# Editing a minibinder against HxsD

The target is the His-Xaa-Ser system protein HxsD from Enterobacterales.

Target sequence: MNRLTLQKEQYSISVIRQSLYWMTSITEWTLTEKDTTYEVSFKDCNDDTLFQFNRLLNDYTLREQIDIKTRDIRSSIMSKVLASIDERLSQ

Starting binder: SGEEEEEEEEELEELREAAEELLSFIKELYEEIKEFAEKRGIEGAMEKVGKKLKQYKEELEKVKSAEEAIEVISALFKLLDYLVSLI

Co-folded model of the target and the binder:
């Protein structure tokens, strides 16, 4: 009732901690790491608390996925730009 | 000078391809975010992104030098930063 089990294969610790940061203003919480799961307990665990926490989990998961894809493209494109700049400077 | 012209043309084509790759990525991300733009109250900002995508696509078609291609790439990075900030 006051505990939520999160699979490690679905959620990174970064996503969970960022989501819990915002939950601090709403309720006290604890986070426990197990073998394959994280367990989150909320002191005031109700439908609104769970709704807000799940919203945060979804938002931070989306941000993490976008950050990964964005990082890759930035690195790829910048590498090509820097190569062009180096060629012009060496002429 | 024939070697210099071939190297410049090859460099420009590589940068055009890089710019096109970046543009395509931004457009794909734009379409993903657009699906929930109303829910987030960012429809106006998304309209601006769409106009900028069209503008930069047209500018890229007119690029004639590596320097111009790099300027478009820089503008596209700024647009990507803006788009990501809306999430």

All structures and binding changes described here are computational predictions, not experimental observations.

## F25→L/I87→V

Problem: What happens when two hydrophobic side chains on the starting binder shrink?

Solution: F25→L/I87→V leaves predicted binding about level. L25 keeps phenylalanine's packing against target T70 and I73 but lets go of K69, while V87 trades target I66 for L62 and R63. Binder E32 gains a salt bridge to target K69 as binder E21 loses one to target K80, so the changes may cancel. The starting design remains the template, the best so far.

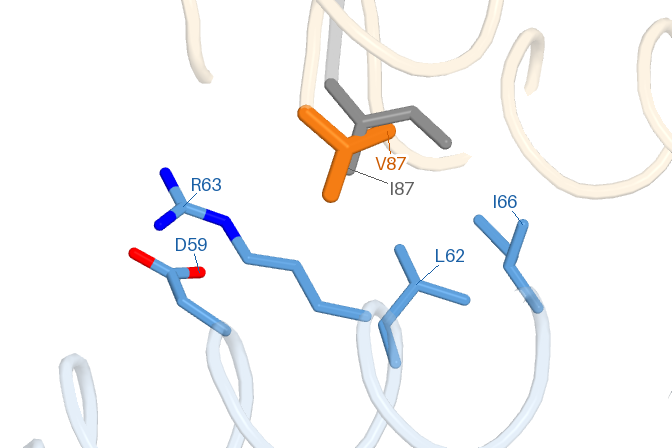
I87→V beside target D59, L62, R63 and I66, with the old side chain gray, the new one orange and target residues blue. Here and below, any dashes link polar atoms that lie close in one sampled model; the text follows the consensus of the predictions, so the two can differ.

## A18→W/D81→Q

Problem: How does the binder fare with tryptophan in helix 1 and a neutral amide in helix 3?

Solution: A18→W/D81→Q brings a large predicted loss, with no reliable bound structure. In the template, A18 rests against target I77 and K80, where tryptophan may not fit. Glutamine also cannot reproduce D81's salt bridge to target R74. Either edit could be responsible, and neither is kept.

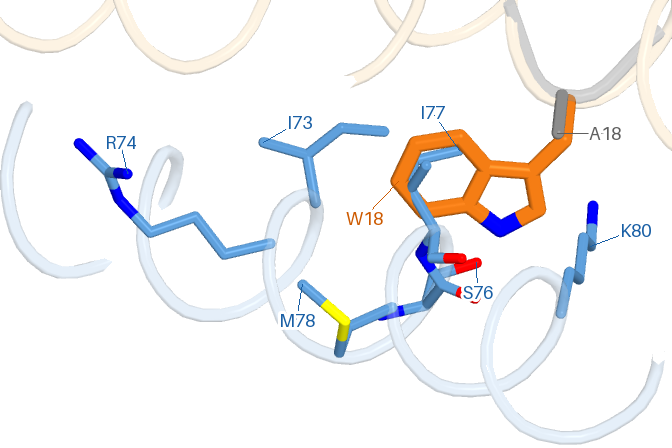
A18→W laid onto the template's pose, near target I73, R74, I77 and K80.

## F25→D/F36→H/K39→R

Problem: What if two helix 1 phenylalanines turn polar and a lysine becomes arginine?

Solution: F25→D/F36→H/K39→R is predicted to bind more tightly. R39 forms a salt bridge with target D59, where lysine had no steady partner. H36 preserves the packing on target L62, and D25 retains only target I73. Binder E32 also pairs with target K69. Better charge pairing plausibly outweighs the lost packing, though no single edit can take the credit. This variant becomes the template.

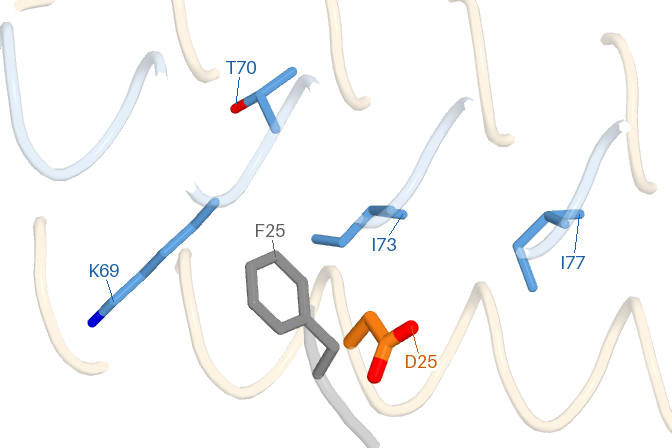
F25→D alongside target K69, T70, I73 and I77.

## E21→Y/L80→Q

Problem: What comes of making binder position 21 aromatic and position 80 polar?

Solution: E21→Y/L80→Q underperforms badly in silico, and its placement on the target is uncertain. Template E21 lies against target I77 and pairs with K80, a salt bridge tyrosine cannot make. Binder L80 packs against target T70 and R74, where a polar amide may be costly to bury. The template stays.

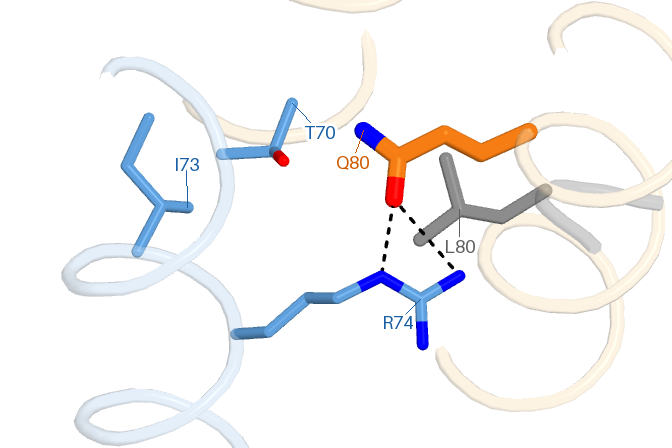
L80→Q with target T70, I73 and R74.

## R39→K/F77→S

Problem: How does lysine at binder position 39 combine with serine at 77?

Solution: R39→K/F77→S gives a steep predicted loss and no trustworthy pose. Binder F77 normally covers target R74, I77 and M78, a surface serine is too small to span. Returning to lysine also risks the salt bridge with target D59. Since earlier designs dock with K39, the missing ring is the likelier cause. Both edits are dropped.

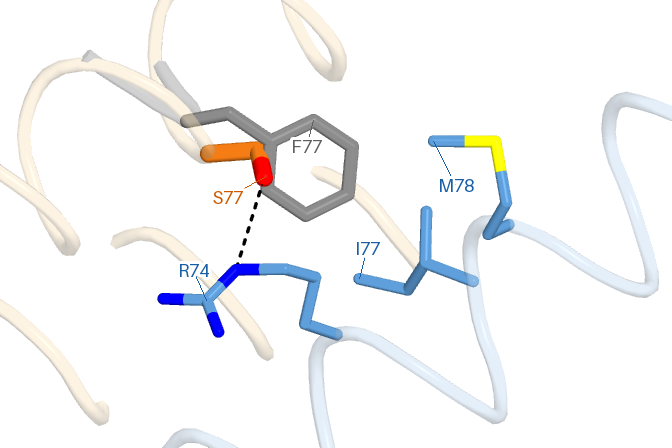
F77→S facing target R74, I77 and M78.

## E11→L/E14→N

Problem: What does replacing two glutamates early in helix 1 do?

Solution: E11→L/E14→N outperforms the template in silico. L11 gives up glutamate's salt bridge to target R88 but packs against S84, I85 and R88, while binder E7 takes over the salt bridge and reaches target Q91. N14 only grazes the target, losing a hydrogen bond to S84 but removing a negative charge near E87. Added hydrophobic contact and reduced repulsion could both help. Both edits enter the template.

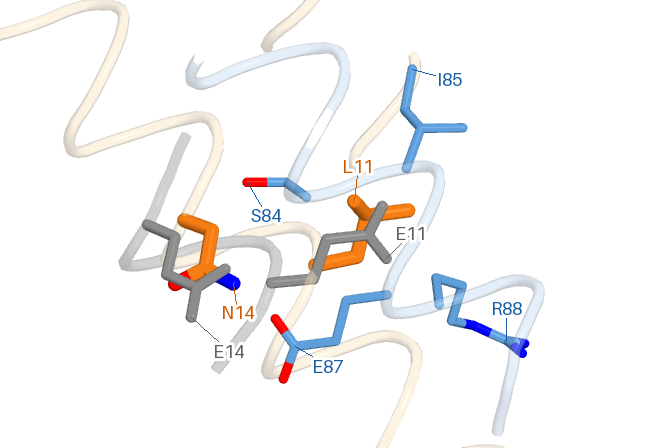
E11→L/E14→N next to target S84, I85, E87 and R88.

## E4→Q/L11→F/L22→I

Problem: What follows from neutralizing binder E4 and reshaping two leucines?

Solution: E4→Q/L11→F/L22→I is predicted to bind far more weakly, with no dependable docked arrangement. Template E4 only brushes target R88, so suspicion falls on the leucines. Phenylalanine may fit poorly against target S84, I85 and R88, and isoleucine's branch near the backbone may disturb the packing on target I77. The template is unchanged.

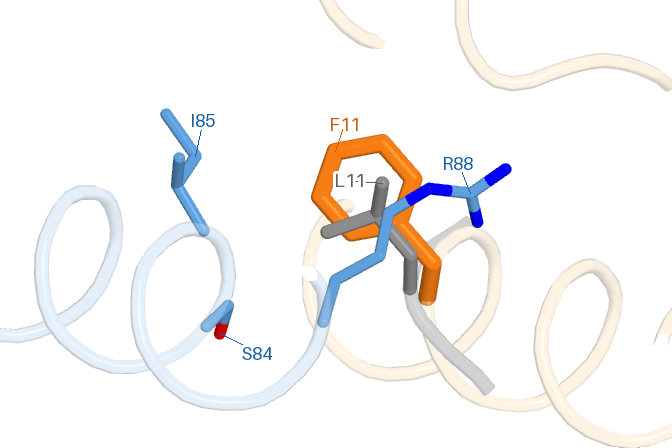
L11→F among target S84, I85 and R88.

## L22→F/R40→H

Problem: How do phenylalanine at binder position 22 and histidine at 40 compare with the template?

Solution: L22→F/R40→H makes little predicted difference. F22 keeps target I77 and extends to target I73. H40 has no consistent contact, shedding both arginine's salt bridge with target D59 and its proximity to the like-charged R63. These effects may offset each other, and the edits are not carried forward.

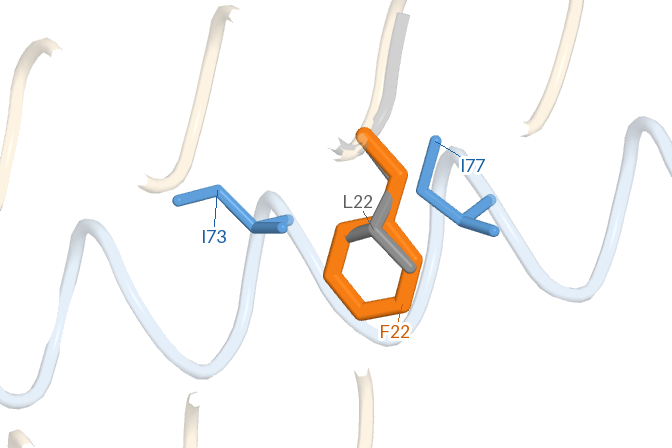
L22→F beside target I73 and I77.

## E10→Q/L22→M/V84→I

Problem: What happens when a helix 1 charge goes and two hydrophobic residues change shape?

Solution: E10→Q/L22→M/V84→I produces a large predicted loss, leaving the binding pose unresolved. Removing E10's charge near target E87 looks harmless. However, flexible methionine replaces the leucine on target I77, and isoleucine adds bulk where binder V84 already meets target I66 and T70. Crowding there is one possible explanation. The template holds.

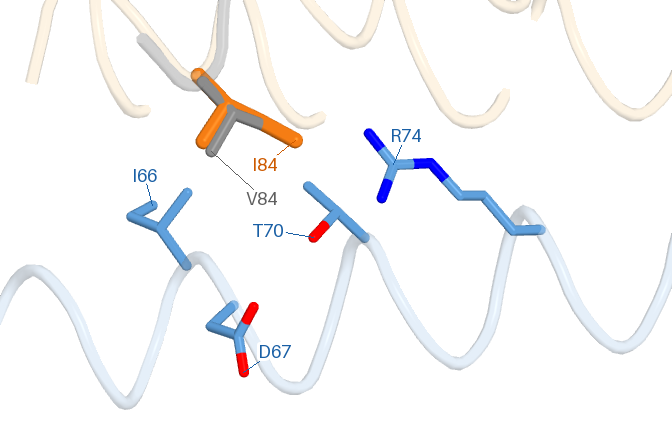
V84→I near target I66, D67, T70 and R74.

## L11→E/D25→F

Problem: What if binder positions 11 and 25 return to their starting residues?

Solution: L11→E/D25→F falls far behind the template in silico. E11 hydrogen-bonds to target S84 and pairs with R88, but loses I85, and binder E7 releases target R88 and Q91. F25 regains target K69 and T70. The contacts alone do not explain so large a drop, though it fits a preference for L11, D25 or both. Both stay in the template.

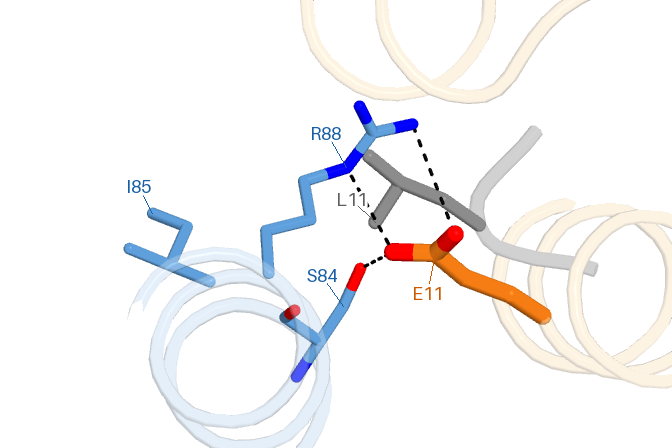
L11→E with target S84, I85 and R88.

## L11→E/L22→V

Problem: How does glutamate at binder position 11 fare alongside valine at 22?

Solution: L11→E/L22→V is predicted to bind much more weakly and yields no convincing complex. Glutamate removes leucine's hydrophobic cover from target I85, while valine may be too short to reach target I77. Other E11 designs do dock, which suggests valine contributes. Neither edit is adopted.

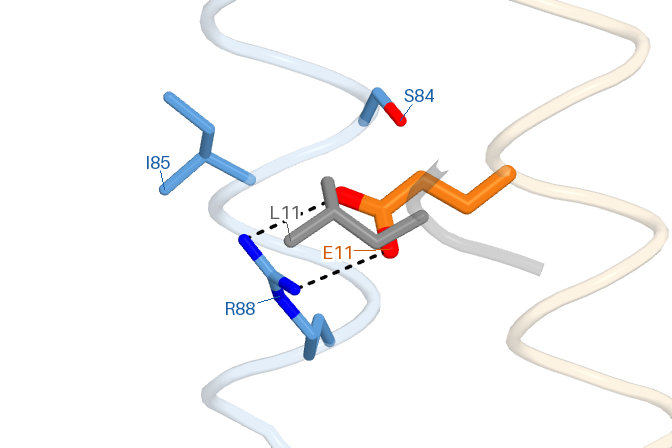
L11→E against target S84, I85 and R88.

## L11→Y/I87→G

Problem: What is the effect of enlarging binder residue 11 and removing the last residue's side chain?

Solution: L11→Y/I87→G leads to a major predicted loss. Y11 touches the same target residues as leucine, but binder E7 loses its salt bridge with target R88, perhaps displaced by the ring. G87 gives up isoleucine's packing on target L62 and the backbone hydrogen bond to R63. Both ends of the interface appear to suffer, so the template stands.

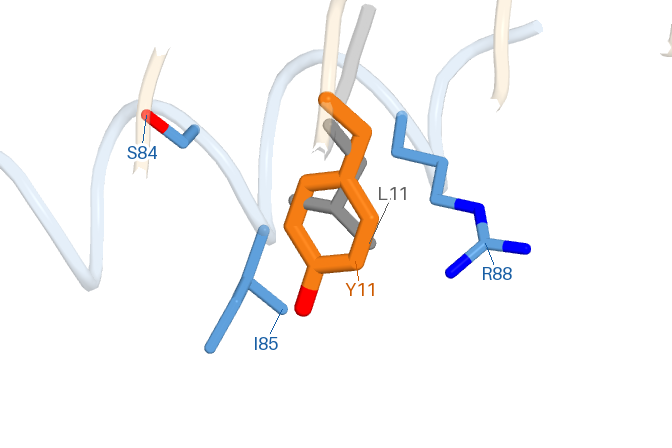
L11→Y beside target S84, I85 and R88.

## E7→F/H36→F

Problem: What does phenylalanine do at binder positions 7 and 36?

Solution: E7→F/H36→F underperforms by a wide margin in silico. F7 still packs on target R88 and Q91 but cannot form the salt bridge. F36 makes no stable contact, whereas histidine touches target L62. Because F36 does reach L62 in the starting design, the lost charge pair is the simpler explanation, though it is not isolated. The edits are discarded.

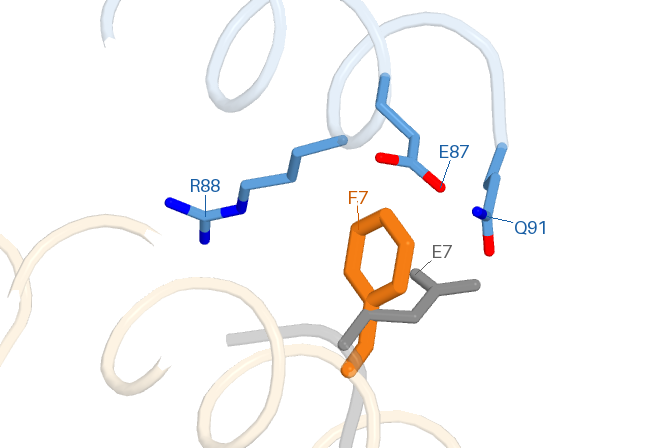
E7→F near target E87, R88 and Q91.

## L22→V/E32→Y

Problem: How does the binder respond to valine at position 22 and tyrosine at 32?

Solution: L22→V/E32→Y shows a severe predicted loss, without a credible pose. Template E32 packs on target I66 and pairs with K69, and tyrosine removes that charge. Valine again shortens the side chain facing target I77. Both V22 variants lack a reliable pose, but each carries another suspect edit. The template is retained.

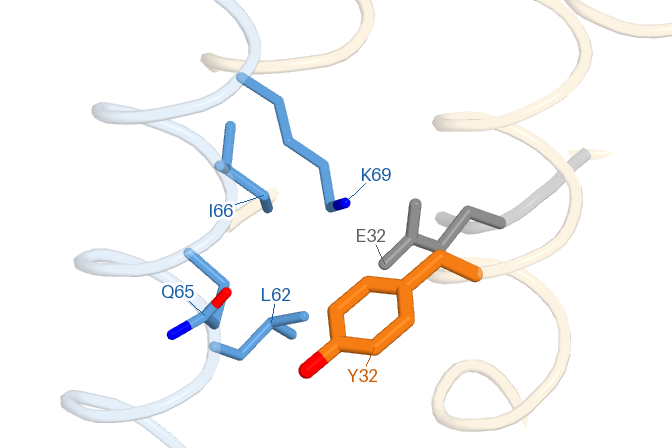
E32→Y with target L62, Q65, I66 and K69.

## V84→A/I87→V

Problem: What comes of trimming two side chains at the binder's C-terminal end?

Solution: V84→A/I87→V delivers a predicted gain. A84 keeps target T70 and releases I66, while V87 packs across target L62, R63 and I66, though without the backbone hydrogen bond to R63. Binder L80 shifts from target R74 to I73. Smaller residues may let this end settle against the target. I87→V also appears in an earlier neutral variant, so its benefit may depend on its neighbours. This becomes the template.

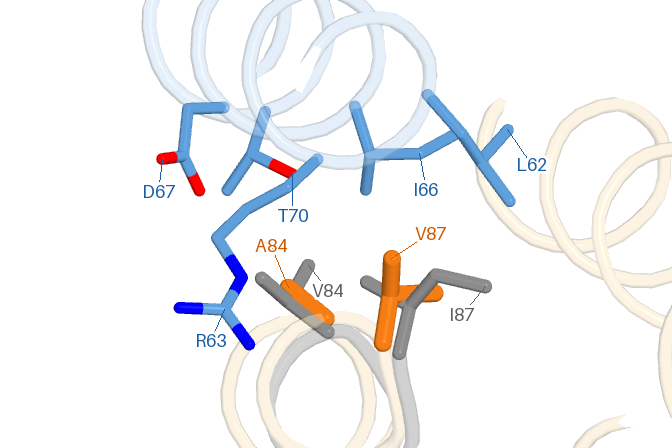
V84→A/I87→V alongside target L62, R63, I66, D67 and T70.

## E21→K/F77→Y

Problem: What happens when binder position 21 reverses charge and F77 gains a hydroxyl?

Solution: E21→K/F77→Y is predicted to bind more weakly. K21 keeps target I77 but loses the packing and salt bridge with K80, now a like charge. Y77 preserves the ring's packing and adds hydrogen bonds to the backbone of target R74 and M78. Binder E7 also loses target Q91, and binder L11 loses target I85. The charge reversal is a plausible cause, and neither edit is kept.

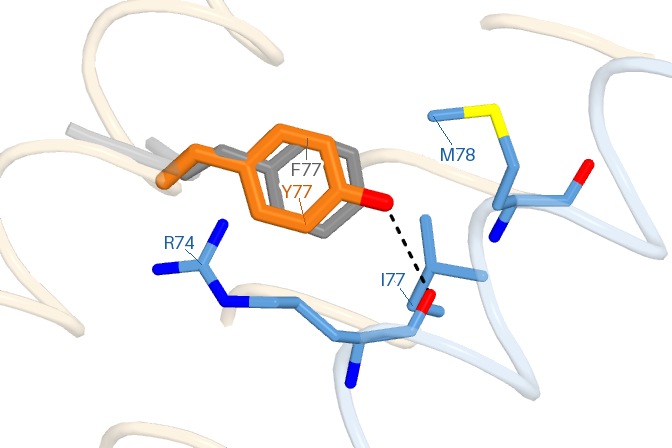
F77→Y facing target R74, I77 and M78.

## The resulting design

The best design carries E11→L/E14→N/F25→D/F36→H/K39→R/V84→A/I87→V. It far outperforms the starting binder in silico, with a confidently predicted interface.

Final binder: SGEEEEEEEELLENLREAAEELLSDIKELYEEIKEHAERRGIEGAMEKVGKKLKQYKEELEKVKSAEEAIEVISALFKLLDYLASLV

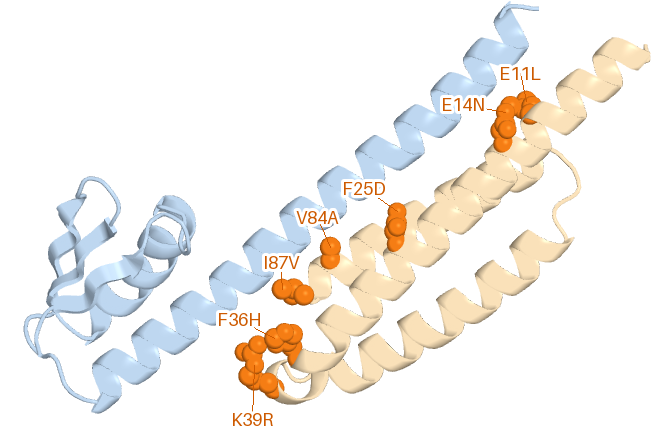
The final complex, with the target pale blue, the binder pale orange and side chains that differ from the start as orange spheres.

## What HxsD wants from a binder

The predictions favor hydrophobic packing along the target's helical surface from L62 to I85. Binder L11 covers target I85, L22 meets target I77, F77 spans target R74, I77 and M78, and L80 rests on target T70 and I73. Small A84 and V87 suit the stretch from target L62 to T70, while polar D25 and H36 are accommodated against target I73 and L62.

They also favor complementary charges around that packing: binder E7 and E8 for target R88, E21 for target K80, E32 for target K69, D81 for target R74, and R39 and R40 for target D59.

Because the edits come in groups, the warnings are inferences. The predictions argue against removing the acids at binder positions 7, 21, 32 and 81, adding bulk at 11, 18 or 84, making 80 polar, or stripping the side chain down at 77 or 87. At position 22, leucine or phenylalanine is favored over valine, isoleucine or methionine.